Nanobody variants against a bacterial nucleotidyltransferase domain protein

The target was a bacterial protein containing a polymerase beta nucleotidyltransferase domain, and the sequence used may cover just one domain. The site consisted of a helix bearing both nonpolar and charged side chains, a neighboring strand, and nearby loops and helical turns.

Target sequence: MKKVKNYEIYNLVKQIVRIIRRYIPDKNYKIYLYGSWMKGNALPNSDIDIAIYGQTEVDALIMIKIKDEIENLPTLRSIDLIDLNLVSENFKVSILQKGEKVDG

Starting nanobody (VHH) sequence: EVQLVESGGRLVRTGGSLRLSCAASGRVDSVKATGWFRQAPGKEREVVAAIDLRTGDTWHADFVKGRFTISRDNAKNTVYLQMNSLKPEDTAVYYCAALEAPRYRFSRLYWGQGTQVTVSS

Predicted structure:
Amino acid sequence: MKKVKNYEIYNLVKQIVRIIRRYIPDKNYKIYLYGSWMKGNALPNSDIDIAIYGQTEVDALIMIKIKDEIENLPTLRSIDLIDLNLVSENFKVSILQKGEKVDG
Amino acid sequence: EVQLVESGGRLVRTGGSLRLSCAASGRVDSVKATGWFRQAPGKEREVVAAIDLRTGDTWHADFVKGRFTISRDNAKNTVYLQMNSLKPEDTAVYYCAALEAPRYRFSRLYWGQGTQVTVSS
């Protein structure tokens, strides 16, 4: 399991996970960090890419609330959240293989 | 891209009613849900209501329950917020936001420009 390399980003990821878990307490929904932060080529201002994956897609009404709260976090970074049940199989497999599970 | 335009905001009296519209254009088939949000001066944005465009399921915040109703007209790609029994504390800029299905590697909310609702005593 790869470690998050920047302590500031680690704290922000923990805040994102807390938001998600208020709406999705079921730990069978796994949360991953992916993108440049996991590949070790992130710039100091790089985006934060988060994925969630469980047996079924997250309810859209729940997702809209989660995304709103994440967008209100006090950061200038872009934070993207995706549901792996809604992406192509190749992209899902890439994140499951190369991403870091940060919760669940 | 998805573009959202809110309309219908105006000055109304306490106890009055108003209907807001959120018209979507562009890649509208990719929108899974639409929400209404509001922001009063000096306050954080808060979610008012949301609708799942596939199922028709709705959610309303407790502070508007019984007074506001979200609805849709899929043929017009428009979502509405019917606002009844308006109070001065409902004064805010109202925004709609759309949840789009992931396109390649990114998924985010798309926001309209907002429409001002002012409720006078």

Residues are numbered sequentially along each chain, without an antibody numbering scheme. Nothing was measured experimentally; all structures and binding effects are computational predictions.

At the start, binder L99 and L109 in CDR3 lay against the target helix around I64, while framework R45 formed salt bridges with target D68 and E71. Binder K32 and R54 paired with target E57. Each candidate was built from and compared with the template, meaning the best design up to that point.

Replacing F with P at position 106, in CDR3, was predicted to stabilize the complex. The phenylalanine had rested against target D80, whereas proline met both D80 and I82 on the strand. Binder Y104 gained a backbone hydrogen bond with target L86 and contact with V87 and S88, although some other contacts with target K67 and L86 were lost. Proline's restricted backbone may have favored a loop shape suited to the strand. This candidate became the template.

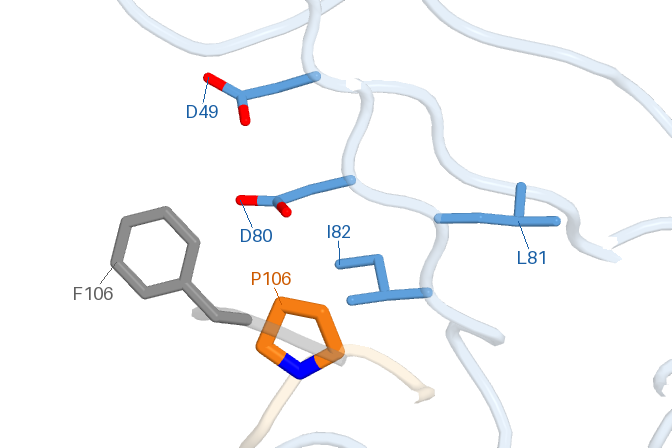
F to P at position 106 beside target D80, L81 and I82, with the old side chain gray, the new one orange and target residues blue. Only one of the repeated predictions is pictured each time, with dashes for its possible hydrogen bonds; the discussion ignores those that don't recur across predictions.

With L to T at position 99, in CDR3, the modelled interaction got far weaker. Leucine had covered target A60, M63 and I64, a nonpolar patch on the helix. The candidate could not be placed reliably, so its contacts were unknown, but the shorter, more polar threonine probably covered that patch poorly. Leucine was retained.

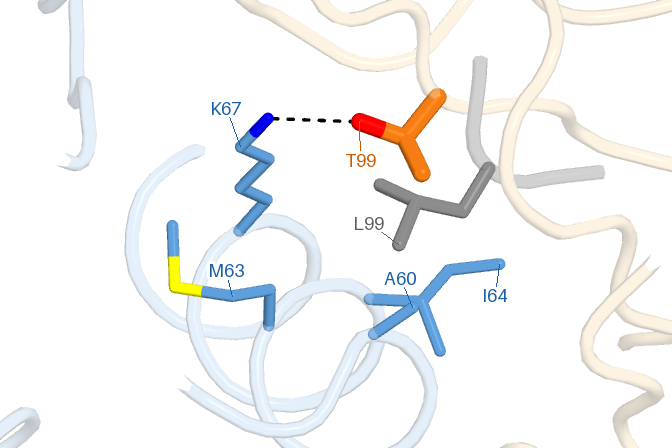
L to T at position 99, with target A60, M63, I64 and K67.

A candidate combining R to V at position 105 and S to E at position 107, both in CDR3, was expected to leave affinity about unchanged. Arginine had only grazed target I82, and valine found no steady partner. Glutamate kept serine's backbone hydrogen bond to target K67 and reached L86, but lost the bond with L81 and came near the like-charged E57. Gains and losses may have cancelled, and neither replacement was kept.

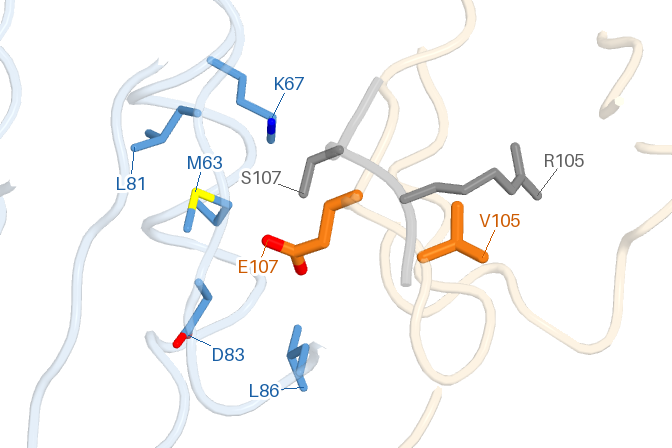
R to V at position 105 and S to E at position 107, with target M63, K67, L81 and L86.

L to W at position 99 was predicted to diminish binding greatly and was set aside. Tryptophan retained leucine's partners and extended to target K67 and L86. However, binder K32 lost its salt bridge with target E57, and binder Y104 lost its backbone bond with target L86 and its contact with V87. The large ring apparently fitted only at its neighbors' expense. Taken with threonine, this suggested a need for a medium-sized nonpolar side chain.

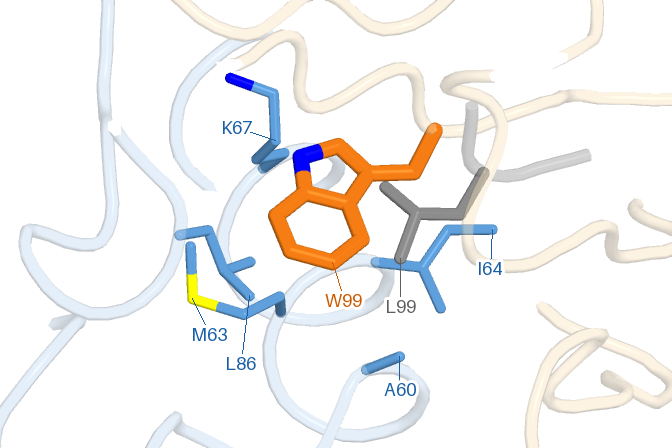
L to W at position 99 among target A60, M63, I64, K67 and L86.

The candidate with L to F at position 109, in CDR3, was expected to be a much weaker binder. Phenylalanine touched the same target residues as leucine: I64, K67, D68 and E71. Elsewhere, the backbone bonds from binder Y104 to target L86 and from binder S107 to target L81 disappeared. Extra bulk against the helix may have shifted the loop out of alignment. The template kept leucine.

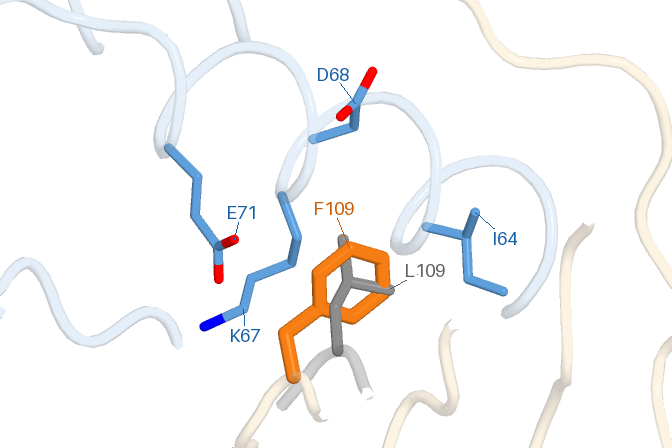
L to F at position 109, with target I64, K67, D68 and E71.

D to N at position 57, in CDR2, made little difference to the modelled interaction. Both side chains only brushed target L61, so removing the negative charge presumably mattered little at this peripheral spot. The template was unchanged.

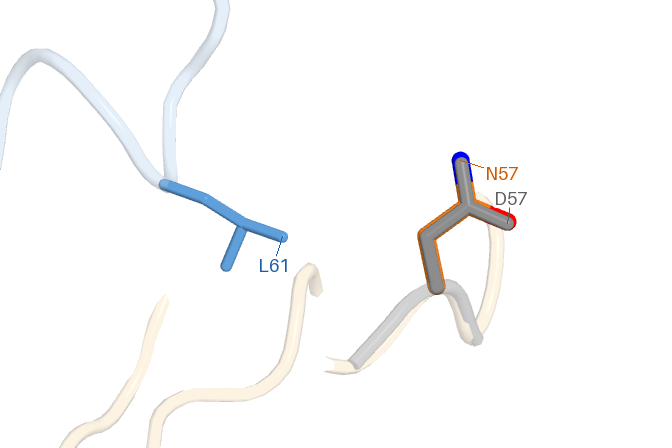
D to N at binder position 57, near target L61.

Predicted binding stayed about level after Y to W at position 104, in CDR3. Tryptophan preserved the hydrogen bond with target L86 but gave up tyrosine's contacts with V87 and S88. That bond joined the two backbones, which may explain why another aromatic residue could serve. Tyrosine stayed.

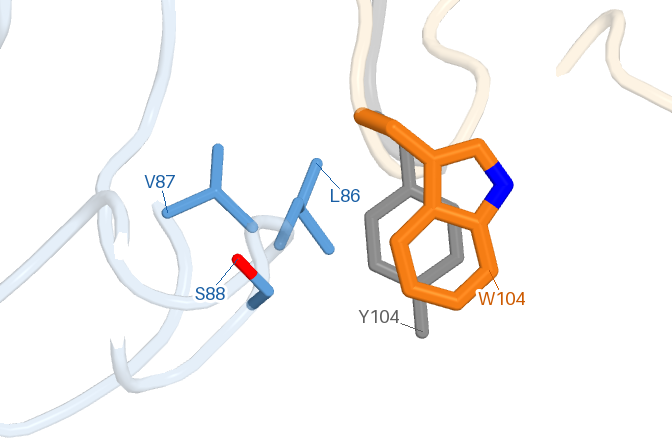
Y to W at position 104, alongside target L86, V87 and S88.

P to G at position 106 was expected to reduce affinity. Where proline had sat against target D80 and I82, glycine scarcely reached I82, and binder Y104 lost contact with target V87. Glycine offers little surface and much backbone freedom, so the result fitted the idea that proline supplied both a compact contact and a useful constraint. Proline was retained.

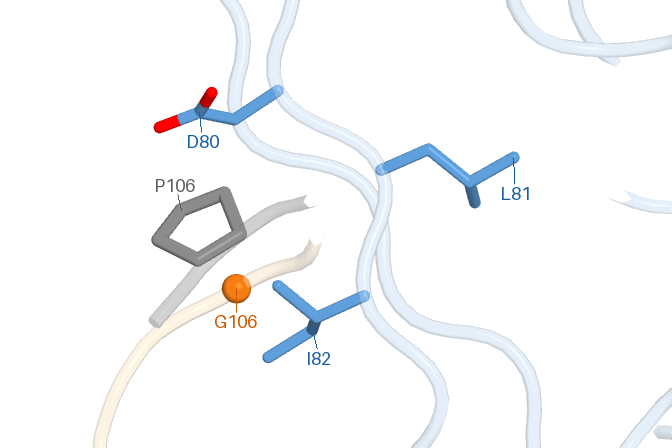
P to G at position 106, with target D80, L81 and I82.

After K to R at position 32, in CDR1, the candidate was expected to bind about as well as the template. Arginine maintained lysine's salt bridge with target E57 and added contact with A60. The two long, positive side chains seemed interchangeable here, and the replacement was not adopted.

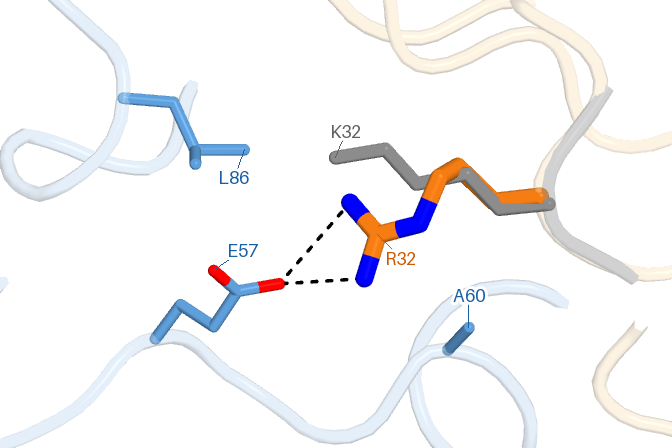
K to R at position 32, near target E57, A60 and L86.

A to I at position 50, in CDR2, was predicted to destabilize the complex. Alanine had lightly touched target L61 and I64, while isoleucine pressed against both and against K65. Yet the backbone bond between binder Y104 and target L86 was lost. Filling this space may have altered how the nanobody sat on the helix, at a cost to CDR3. Alanine stayed.

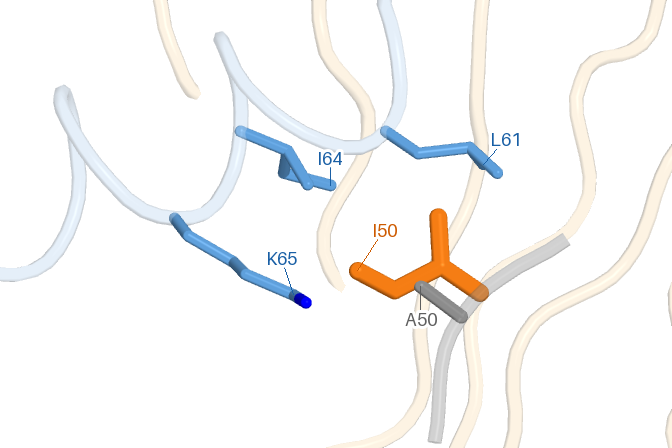
A to I at position 50, with target L61, I64 and K65.

The modelled interaction became much weaker when A to Y at position 50 was paired with S to D at position 107. No dependable bound arrangement emerged, so the fate of serine's bonds to target K67 and L81 was unknown. Tyrosine might have crowded the helix near target L61 and I64, in keeping with the isoleucine result, but its effect could not be separated from the aspartate's. Both were dropped.

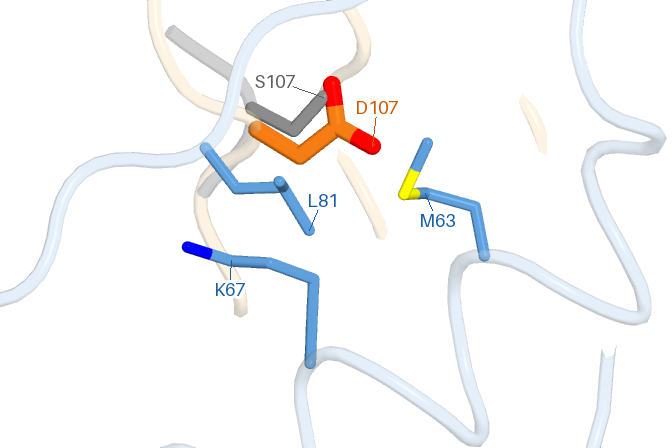
S to D at position 107, with the candidate laid onto the template's pose beside target M63, K67 and L81.

Together, P to D at position 102 and S to L at position 107, both in CDR3, were predicted to boost binding. Proline had lacked a steady partner, and aspartate only skimmed target L86 and V87. Leucine gave up serine's bond to target K67, kept the backbone bond with L81, and added nonpolar contact with M63 and L81. The loop's attachment also shifted: binder R103 gained a backbone bond with target S88 as binder Y104 lost its own with target L86. Leucine's fit between helix and strand was a plausible contributor, though neither replacement was tried alone. Both entered the template.

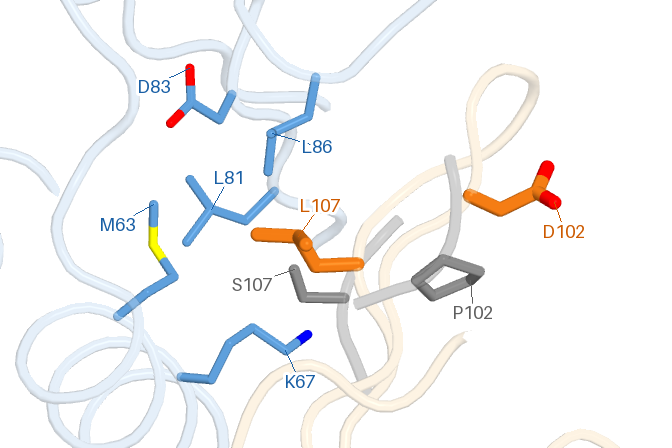
P to D at position 102 and S to L at position 107, with target M63, K67, L81 and L86.

Y to A at position 104 was expected to reduce affinity sharply. Tyrosine had leaned on target S88, whereas alanine made no lasting contact, and the backbone bond between binder R103 and target S88 vanished too. Since tryptophan had been tolerated in the earlier template, a large ring here may have helped hold this stretch of CDR3 in place. Tyrosine was kept.

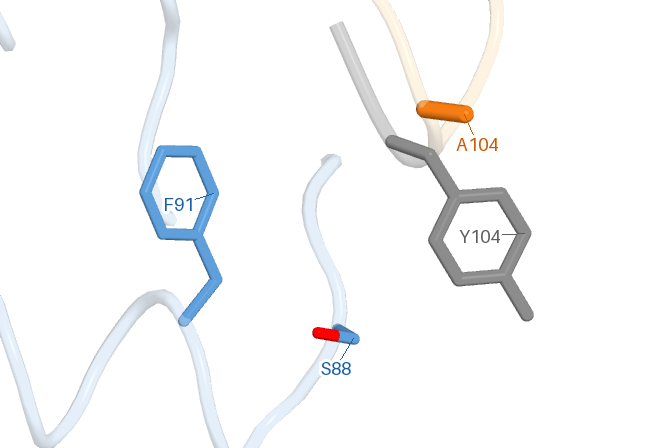
Y to A at position 104, near target S88 and F91.

R to M at position 103, in CDR3, left the predicted stability of the complex essentially the same. Like arginine, methionine lay against target S88 and bonded to it through the backbone. The positive charge therefore appeared dispensable, and the template was left as it was.

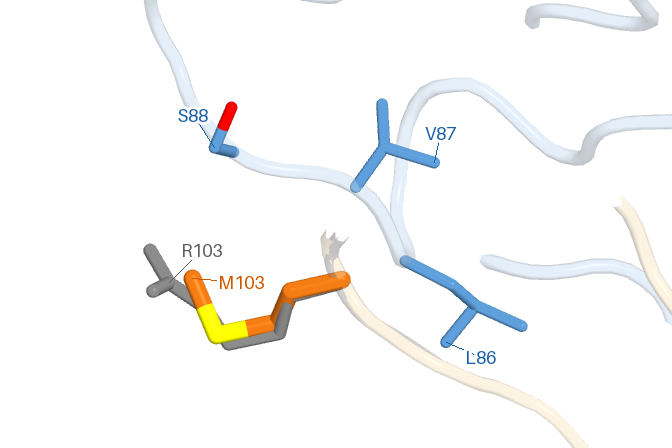
R to M at position 103, with target L86, V87 and S88.

The candidate carrying K to I at position 32 was expected to be a stronger binder. Lysine had formed a salt bridge with target E57 and touched A60 and L86, while isoleucine contacted only A60. The contacts alone did not explain the gain. Possibly a compact nonpolar side chain suited A60 better than lysine or arginine, whose charges are costly to withdraw from water. Isoleucine was carried forward.

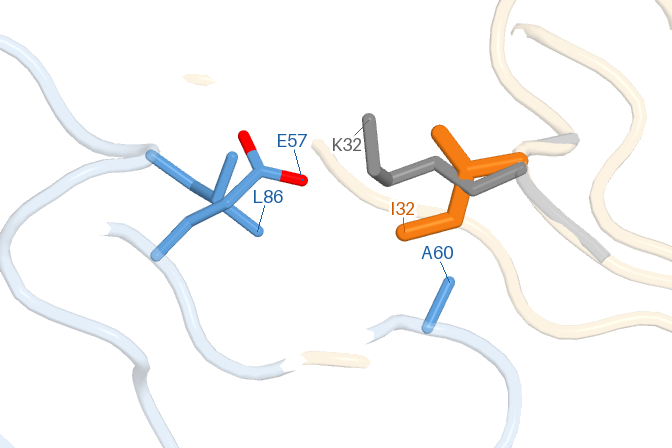
K to I at position 32, with target E57, A60 and L86.

No appreciable change in affinity was predicted for D to S at position 57. Serine, like aspartate and asparagine, made only glancing contact with target L61, again suggesting that this binder position contributed little. Aspartate remained.

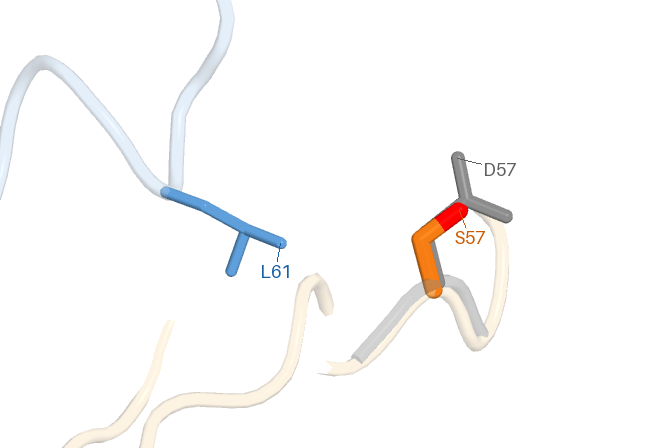
D to S at binder position 57, beside target L61.

Combining A to R at position 50 with R to I at position 103 was predicted to destabilize the complex severely. The new arginine formed a salt bridge with target D59 and lay against L61, while isoleucine kept the backbone bond with target S88 and touched V87. Despite some other gains, binder I32 and A33 lost target A60, and binder F37 lost target D68. Bulk at position 50 was the likelier cause, given the earlier candidates, but this pair could not establish it. Neither replacement was kept.

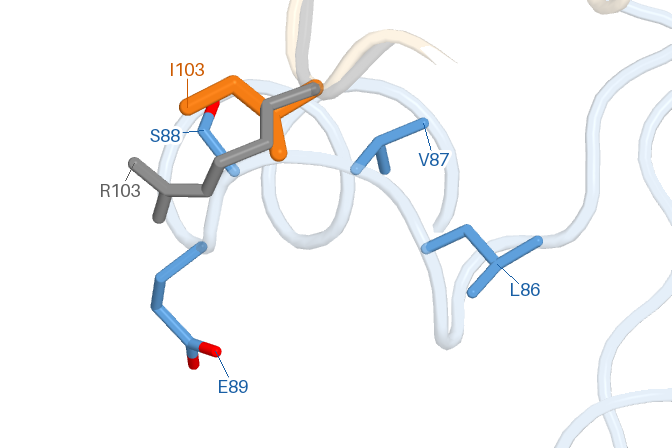
R to I at position 103, with target L86, V87, S88 and E89.

A to M at position 97, at the base of CDR3, was predicted to diminish binding. Methionine made fuller contact with target I64 than alanine had. Meanwhile, binder A33 and D52 lost contact with target A60 and L61, respectively, and binder R45 lost a hydrogen bond to target N72. The longer side chain may have acted as a wedge against the helix. Alanine was retained.

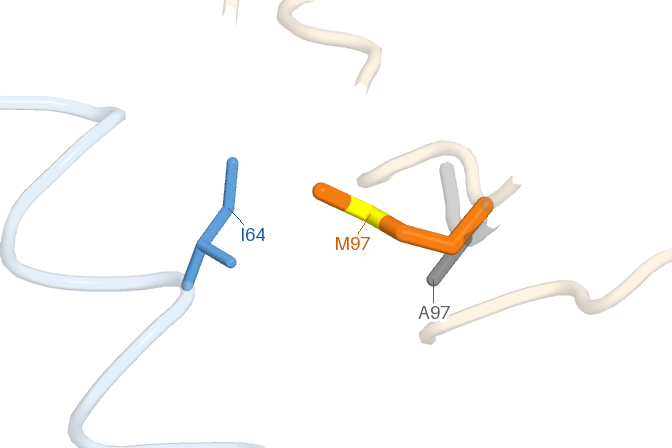
A to M at position 97, next to target I64.

The best design overall carried K to I at position 32, P to D at position 102, F to P at position 106 and S to L at position 107. It was expected to be a far stronger binder than the starting nanobody, and its interface was modelled with confidence.

Final sequence: EVQLVESGGRLVRTGGSLRLSCAASGRVDSVIATGWFRQAPGKEREVVAAIDLRTGDTWHADFVKGRFTISRDNAKNTVYLQMNSLKPEDTAVYYCAALEADRYRPLRLYWGQGTQVTVSS

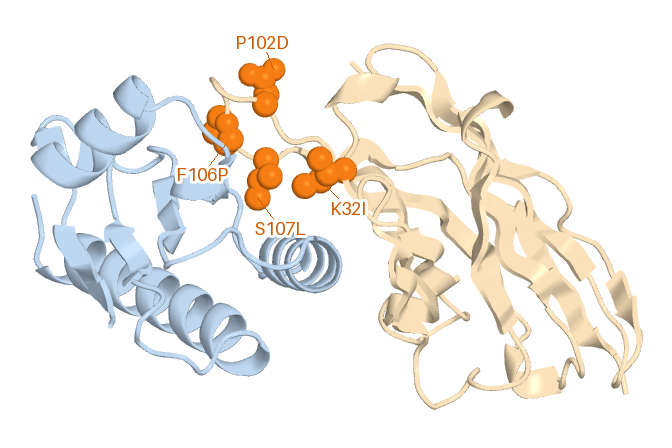
The whole final complex, with the target pale blue, the binder pale orange and the side chains that differ from the start as orange spheres.

Against this target, the predictions favored medium-sized nonpolar side chains along the helix: binder I32 at target A60, binder L99 at target M63 and I64, and binder L109 at target I64, K67, D68 and E71. Along the strand, they favored proline at binder position 106, against target D80 and I82. Leucine at 107, assessed only together with aspartate at 102, spanned target M63 and L81. Backbone hydrogen bonds tied CDR3 to target L81 and S88, apparently supported by an aromatic residue at binder position 104. Binder R45 and W111 met the acidic target residues D68 and E71, and binder R54 paired with target E57, although these positions were never varied.

Binder positions 57 and 103 tolerated the single replacements tried, and 105 accepted valine as part of a pair. The predictions argued against enlarging the alanines at 50 and 97, putting aromatic rings at 99 or 109, or cutting back to threonine at 99, alanine at 104 or glycine at 106. Larger side chains often gained local contacts while contacts elsewhere were lost, so the predictions favored those that fitted the helix and still let CDR3 lie along the strand and the loop beyond it.